# Side-chain swaps in a minibinder against a bacterial L-PSP/chorismate mutase-like protein

The starting design is a helical minibinder of 69 residues, modelled against a bacterial endoribonuclease L-PSP/chorismate mutase-like domain-containing protein.

Target sequence: MSASLHGQPVPQGDYIPAKRHGGLIFTSGMTPRRNGKLMFTGPVRADVSVEDYRDAVVLACANALAAARGMLGEGEHIAAILSLTVYFAAEPGFIAHSKLADFASQHLRSELGPEGIGSRAAVGVTTLPGNAPVEIQLIAAI

Starting design: VGIEDLTPEEEEELDRAIERNFQRAQRRREGGAAGAEASALEAAQDPDAPREGESFVEATLRRLAARRQ

Here is the predicted structure of the unmutated complex.
Amino acid sequence: MSASLHGQPVPQGDYIPAKRHGGLIFTSGMTPRRNGKLMFTGPVRADVSVEDYRDAVVLACANALAAARGMLGEGEHIAAILSLTVYFAAEPGFIAHSKLADFASQHLRSELGPEGIGSRAAVGVTTLPGNAPVEIQLIAAI
Amino acid sequence: VGIEDLTPEEEEELDRAIERNFQRAQRRREGGAAGAEASALEAAQDPDAPREGESFVEATLRRLAARRQ
Repeated sequence: MSASLHGQPVPQGDYIPAKRHGGLIFTSGMTPRRNGKLMFTGPVRADVSVEDYRDAVVLACANALAAARGMLGEGEHIAAILSLTVYFAAEPGFIAHSKLADFASQHLRSELGPEGIGSRAAVGVTTLPGNAPVEIQLIAAI
Repeated sequence: VGIEDLTPEEEEELDRAIERNFQRAQRRREGGAAGAEASALEAAQDPDAPREGESFVEATLRRLAARRQ
């Protein structure tokens, strides 16, 4: 069974990339992977510019959006992002979570327009799977 | 254009851009202020470098979209 086409996230465990129910799409948490390979590792450091993490955040967000788009039928599109949750494996002393999460929100706005901006949580955790710096999940409406 | 729409050749281009950016970031961290300056100079000389406020992922997608029109 090929659960993913070219460019779709590859599950790293016993889950699916996204689930659709009643006009809503719920994605799994996405890390900045390509074809199963984590392209960025190590925690978000408190002494490094937030700009060094922009690509990791955008890639994770793009993976979440791709997972959501994978649940669309013919002729459908994402009408809105309702909720965006961004997890960072951040070192002690890091306090710029919202600034990093803005990279994801800006990406969603560029892809979907104003409706790409929804409610949001941006929080720190001790670790993430595979030593990823960031993990993102979202809820989209069709 | 989303990452799910890329051809294999375009994906390879994205991978190279990510790799290049990773190496620039590593030099910034290892070199302190001098490394940050050198990395910024490299980016400023790269015609494919991200614009202000743009990731390498987004810059690559923008470049590919321009080619497809």

The binder's N-terminal loop lies on a target helix at Ala62, Asn63, Ala66 and Arg69. Its first helix runs past the target's loop residues His6, Arg34, Met39 and Phe40 and reaches target Asp52. The start of its third helix, with the preceding loop, rests on target Arg54, Asp55, Val58 and His107.

Each step applies several swaps to the baseline, the best design so far. All structures and outcomes here are computational predictions, and none is a measurement.

## 1. E11S, N21R and R51L

In the binder's first helix, Glu11 hydrogen-bonds to target His6 and Arg34, and Asn21 to target Asp55. The binder's loop residue Arg51 has no steady contact. In the prediction, the three swaps seem to leave affinity intact, and the baseline stays. Ser11 hydrogen-bonds to target Arg34, while Arg21 forms a salt bridge with target Asp55 that may offset the lost contact with target His6.

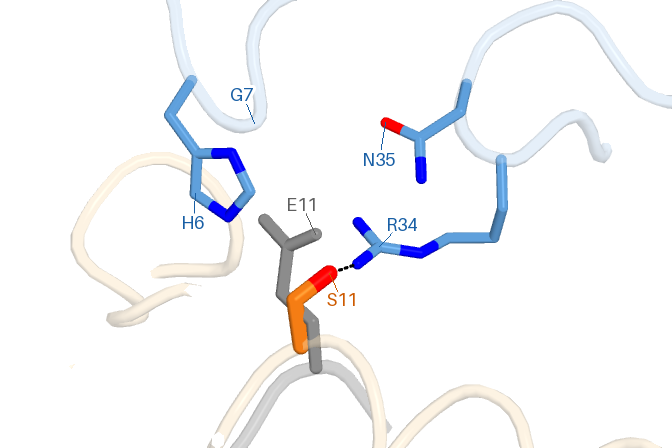
E11S beside target His6 and Arg34, with the old side chain gray, the new one orange and target residues blue. Only one of the repeated predictions is pictured each time, with dashes for its possible hydrogen bonds; the text counts only contacts that most of the models share.

## 2. E4D and E11L

Glu4, in the binder's N-terminal loop, touches target Ala66 and pairs with target Arg69, while Glu11 bonds to target His6 and Arg34. The computed verdict on this variant is detrimental. It has no reliable pose, so the cause is uncertain, although aspartate has less reach than glutamate and a leucine side chain cannot hydrogen-bond.

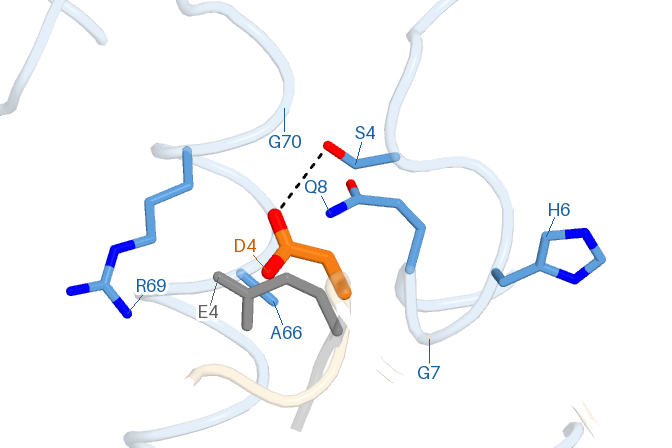
E4D near target Ala66 and Arg69.

## 3. N21R, F56N and V57R

Binder Asn21 and the backbone of Phe56 and Val57, which open the third helix, all hydrogen-bond to target Asp55. Val57 also touches target Val58. Built from the baseline, the variant is predicted to be the weaker binder, and it cannot be placed with confidence. Since N21R is tolerated in step 1, suspicion falls on the third-helix swaps.

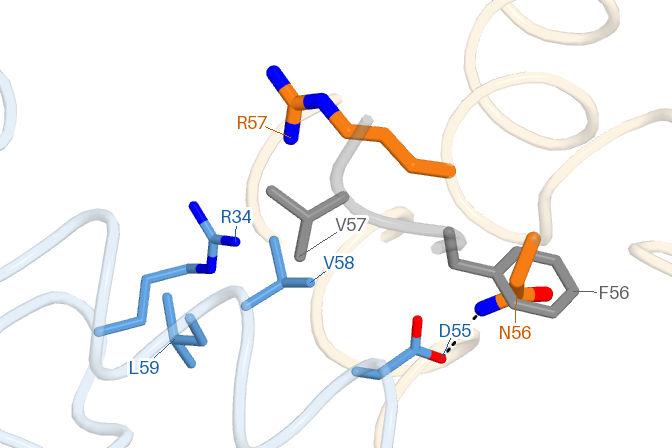
V57R and F56N near target Asp55, Val58 and Leu59.

## 4. E52N and S55T

In the loop before the binder's third helix, Glu52 has no steady partner, whereas Ser55 nestles against target Arg54, Asp55 and Val58. Introducing both swaps lowers predicted affinity. No dependable pose emerges; one possibility is that threonine's extra methyl group crowds a site suited to serine.

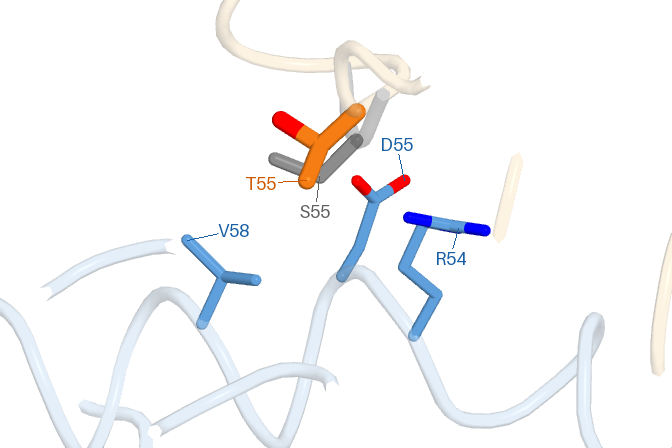
S55T beside target Arg54, Asp55 and Val58.

## 5. V1L and F22K

The binder's terminal Val1 grazes target Glu111, and Phe22 in the first helix makes no lasting contact. The double mutation greatly boosts predicted affinity and becomes the baseline.

Leu1 remains peripheral, but Lys22 lies against target Phe40 and hydrogen-bonds to the backbone of target Met39. Lysine plausibly suits this loop by offering both a hydrocarbon stem and a donor for a backbone carbonyl, though neither swap is tested alone. Elsewhere, binder Glu11 gains a bond to target Asn35, and Leu6 loses its backbone bond to target His6.

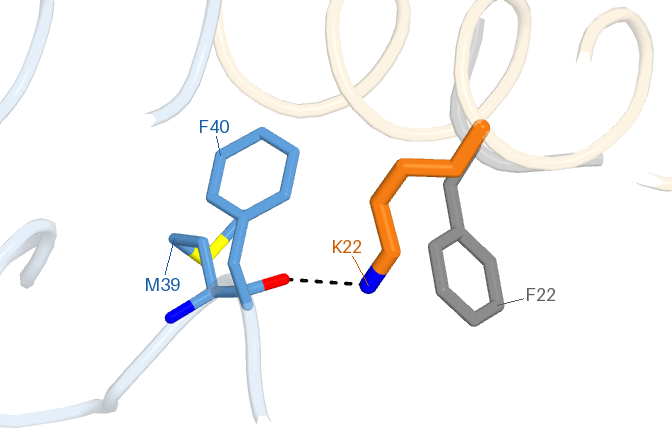
F22K beside target Met39 and Phe40.

## 6. K22W and A25I

Binder Lys22 contacts target Met39 and Phe40, and Ala25, a helical turn further on, just brushes target Asp52. Applied together, the swaps yield a binder predicted to be tighter, and both are carried forward.

Trp22 rests on target Phe40 and Tyr53, and Ile25 on target Asp52. Binder Glu19 also gains a salt bridge with target Lys37. The larger side chains may fill the space between helix and target more completely.

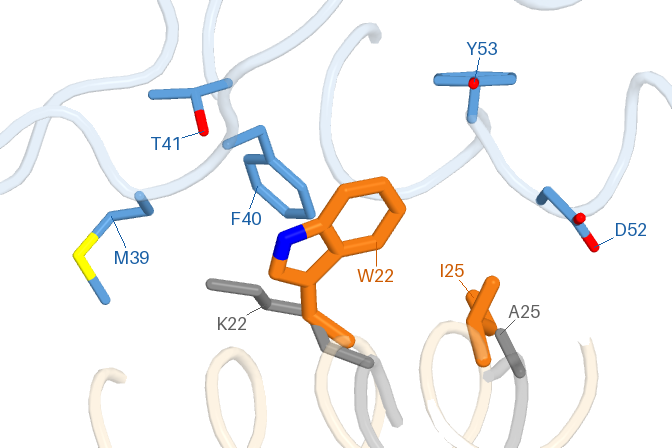
K22W and A25I near target Phe40, Asp52 and Tyr53.

## 7. I3F and W22F

Ile3, in the binder's N-terminal loop, sits on target Ala62, Asn63 and Ala66, and Trp22 on target Phe40 and Tyr53. The swaps seem to diminish modelled affinity sharply. Phe3 reaches target Gly7 and Leu59 but leaves target Asn63, and neighbouring Glu4 loses packing, so the ring may disturb the loop. Phe22 trades target Tyr53 for Met39 and could share the blame.

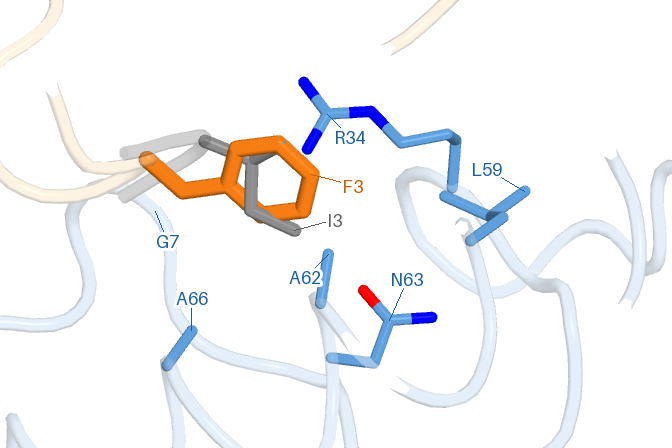
I3F among target Leu59, Ala62, Asn63 and Ala66.

## 8. W22V and S55K

Binder Trp22 meets target Phe40 and Tyr53, and Ser55 meets target Arg54, Asp55 and Val58. The computed verdict is strongly detrimental, with no trustworthy pose. Valine may be too short to reach the aromatic rings, and lysine would bring bulk and positive charge close to target Arg54.

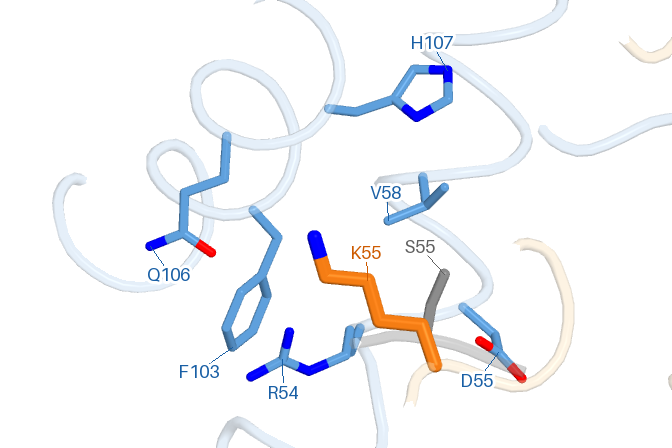
S55K near target Arg54, Asp55 and Val58.

## 9. W22K and E37A

Binder Trp22, on target Phe40 and Tyr53, returns to lysine, and Glu37, a second-helix residue without steady contacts, becomes alanine. The variant is predicted to bind neither more strongly nor more weakly than the baseline, which is retained. Lys22 again engages target Phe40 and the backbone of target Met39. Either side chain apparently serves here, hinting that Ile25 matters in step 6, although E37A clouds the comparison.

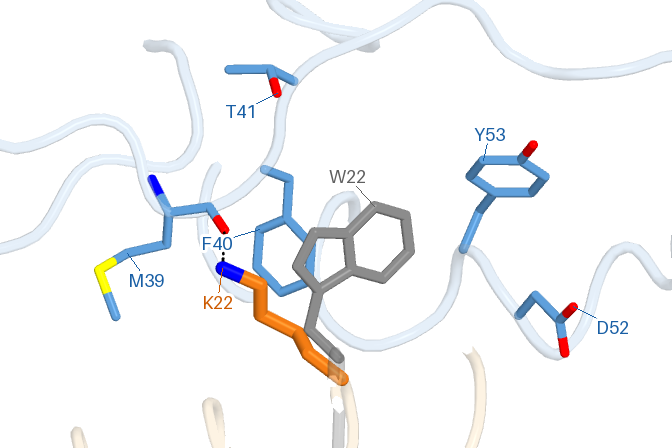
W22K near target Met39, Phe40 and Tyr53.

## 10. L1F, R28P and E58I

Binder Leu1 skims target Glu111, Arg28 in the first helix pairs with target Asp52, and Glu58 in the third touches target Val58 and hydrogen-bonds to target His107. Introducing these swaps lowers predicted affinity severely.

The pose shifts: Phe1 settles on target Val58 and Leu59, Ile3 leaves its patch, and neither Pro28 nor Ile58 keeps the old interactions. Lost polar contacts and proline's tendency to break helices are both plausible causes.

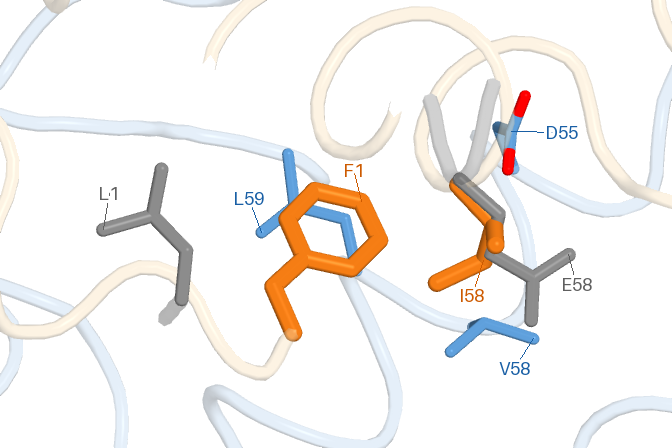
L1F and E58I near target Val58 and Leu59, with the old binder laid onto the new pose.

## 11. R29H, S55L and F56H

In the baseline, first-helix Arg29 touches target Val48, pairs with target Asp52 and bonds to target Tyr53, close to the like charge of target Arg45. Binder Ser55 and the Phe56 backbone both meet target Asp55. The triple mutation badly compromises predicted affinity.

The new residues keep most of these neighbours, but His29 offers a hydrogen bond in place of the salt bridge. The binder also shifts and Ile3 loses its packing, perhaps because Leu55 needs more room.

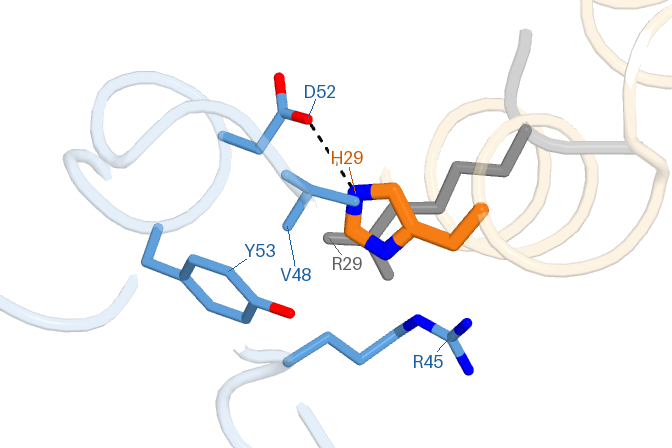
R29H among target Arg45, Val48, Asp52 and Tyr53.

## 12. E4D and E11Q

Binder Glu4 touches target Gly7 and Ala66 and pairs with target Arg69. Glu11 now pairs with target Arg34 while bonding to target His6. These swaps yield a binder expected to be far looser.

Asp4 keeps only target Ala66 and Gln11 only target His6, so both salt bridges disappear. An uncharged residue at binder position 11 is tolerated in step 1, which makes the shortened acid at position 4 the likelier cause.

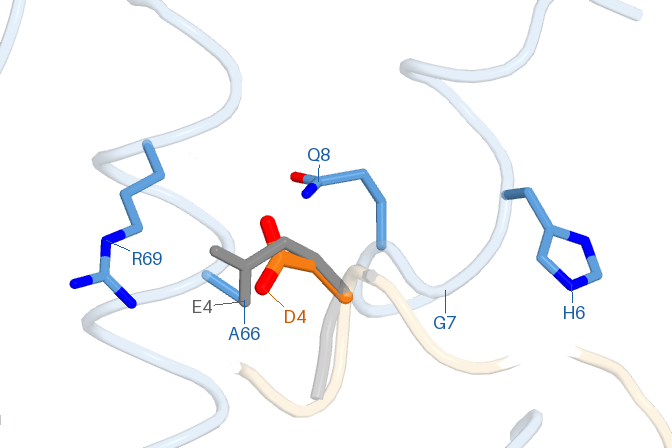
E4D near target Gly7, Ala66 and Arg69.

## 13. E11S, N21Q and F56T

Binder Glu11 engages target His6 and Arg34, while Asn21 and the Phe56 backbone bond to target Asp55. Together the swaps seem to enhance computed affinity, and all three enter the baseline.

Ser11 hydrogen-bonds to target Arg34, and Gln21 hardly meets target Asp55. Thr56 bonds to that aspartate through both backbone and side chain, while binder Val57 releases it and gains target Leu59. A hydroxyl at the start of a helix is well placed to grip a carboxylate, which may explain the gain, but F56T is never isolated.

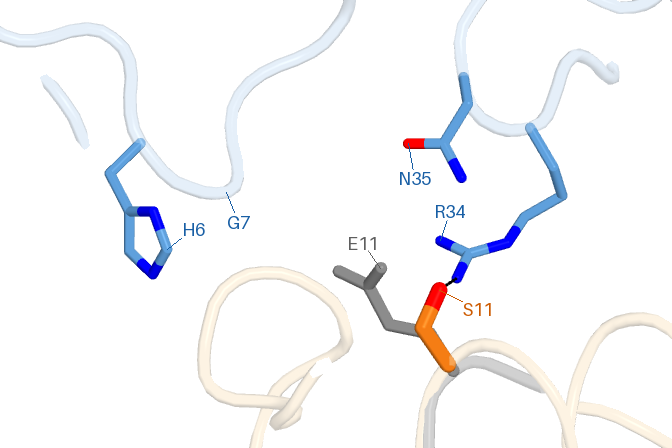
E11S near target His6, Arg34 and Asn35.

## 14. I18V, Q21E and S55F

Ile18, in the binder's first helix, lies against target Arg34, Met39 and Phe40. Gln21 brushes target Asp55, and Ser55 fits against target Arg54, Asp55 and Val58. The predicted effect is heavily detrimental, and no convincing pose is found. Reduced packing by valine, repulsion between glutamate and target Asp55, and crowding by phenylalanine could each contribute.

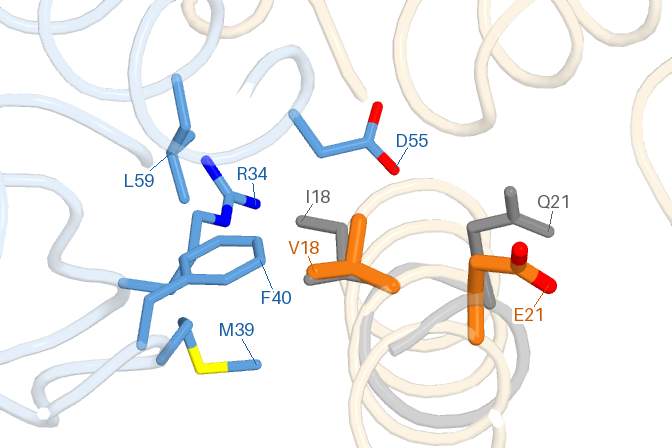
I18V and Q21E near target Met39, Phe40 and Asp55.

## 15. I3A and R28M

Binder Ile3 covers target Ala62, Asn63 and Ala66, and Arg28 forms a salt bridge with target Asp52. Against the baseline, this variant is modelled as much the weaker binder. Neither new residue holds a steady contact, and binder Glu4 and Val57 lose packing too. Alanine is probably too small for its patch, and methionine cannot replace a charge pair.

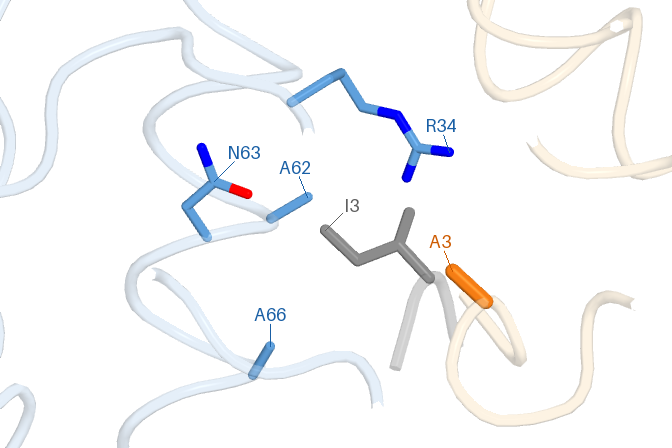
I3A beside target Ala62, Asn63 and Ala66.

## 16. L1F and S11N

Binder Leu1 makes glancing contact with target Glu111, and Ser11 hydrogen-bonds to target Arg34. Introducing the swaps keeps predicted affinity about level, so the baseline stands. Phe1 stays at the margin, and Asn11 bonds to target Arg34 with an added backbone hydrogen bond, while Ile3 loses target Ala66. Asparagine appears able to do the work of serine.

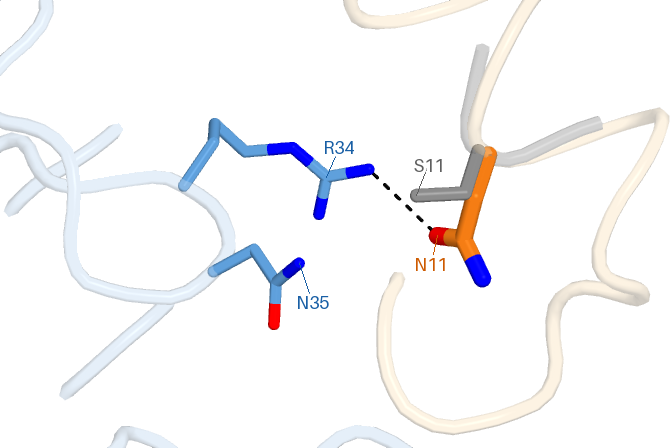
S11N beside target Arg34 and Asn35.

## 17. I25Y and E58Q

Binder Ile25 rests on target Asp52, and Glu58 lies against target Val58 and His107, hydrogen-bonding to the latter. Applied to the baseline, the swaps yield a far looser binder in the prediction.

Tyr25 still touches target Asp52, but binder Arg29 no longer packs there. Gln58 keeps the hydrogen bond and loses its packing. Tyrosine's bulk or the missing charge may matter, though these modest contact changes do not fully explain so large a drop.

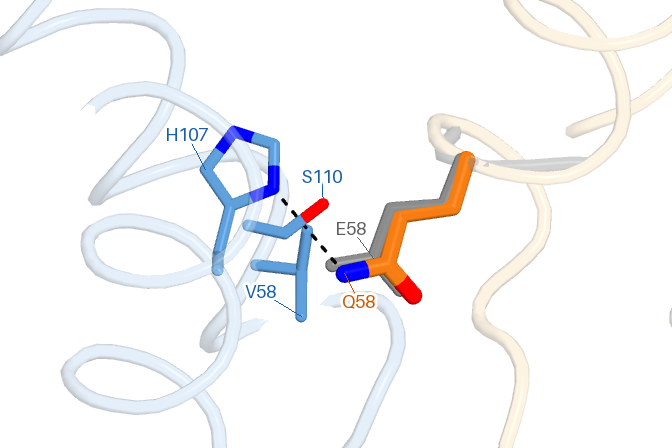
E58Q near target Val58, His107 and Ser110.

## What the target wants from a binder

The best design overall comes from step 13. It differs from the start by V1L, E11S, N21Q, F22W, A25I and F56T, and is predicted to bind far better, with a confidently modelled interface.

Final design: LGIEDLTPEESEELDRAIERQWQRIQRRREGGAAGAEASALEAAQDPDAPREGESTVEATLRRLAARRQ

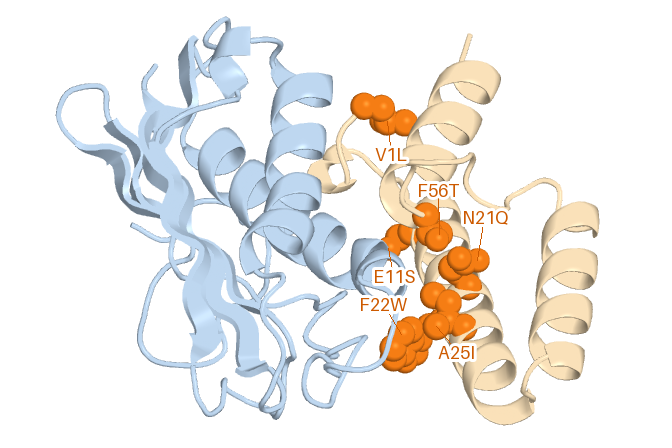
The final complex, with the target pale blue, the binder pale orange and side chains that differ from the start as orange spheres.

Because the swaps come in groups, preferences at single positions remain inferences. In the binder's N-terminal loop, the predictions favor a medium-sized aliphatic residue, Ile3, on target Ala62, Asn63 and Ala66, and an acid long enough to reach target Arg69, Glu4.

Along the first helix, they favor hydrophobic Ile18 and a long side chain at position 22, tryptophan or lysine, against target Phe40, with Ile25 on target Asp52. Complementary charges flank this packing: Asp15 and Glu19, neither of them varied, face target Arg34 and Lys37, while Arg28 and Arg29 face target Asp52. Binder position 11 accepts a small polar residue that bonds to target Arg34.

Around the start of the third helix, they favor a small Ser55, a Thr56 hydroxyl for target Asp55, a compact hydrophobic Val57 on target Val58 and Leu59, and Glu58 against target His107.

The changes to avoid are those found only in poorer variants, notably enlarging binder Ser55, shortening Glu4, resizing Ile3, and giving up the charge of Arg28, Arg29 or Glu58.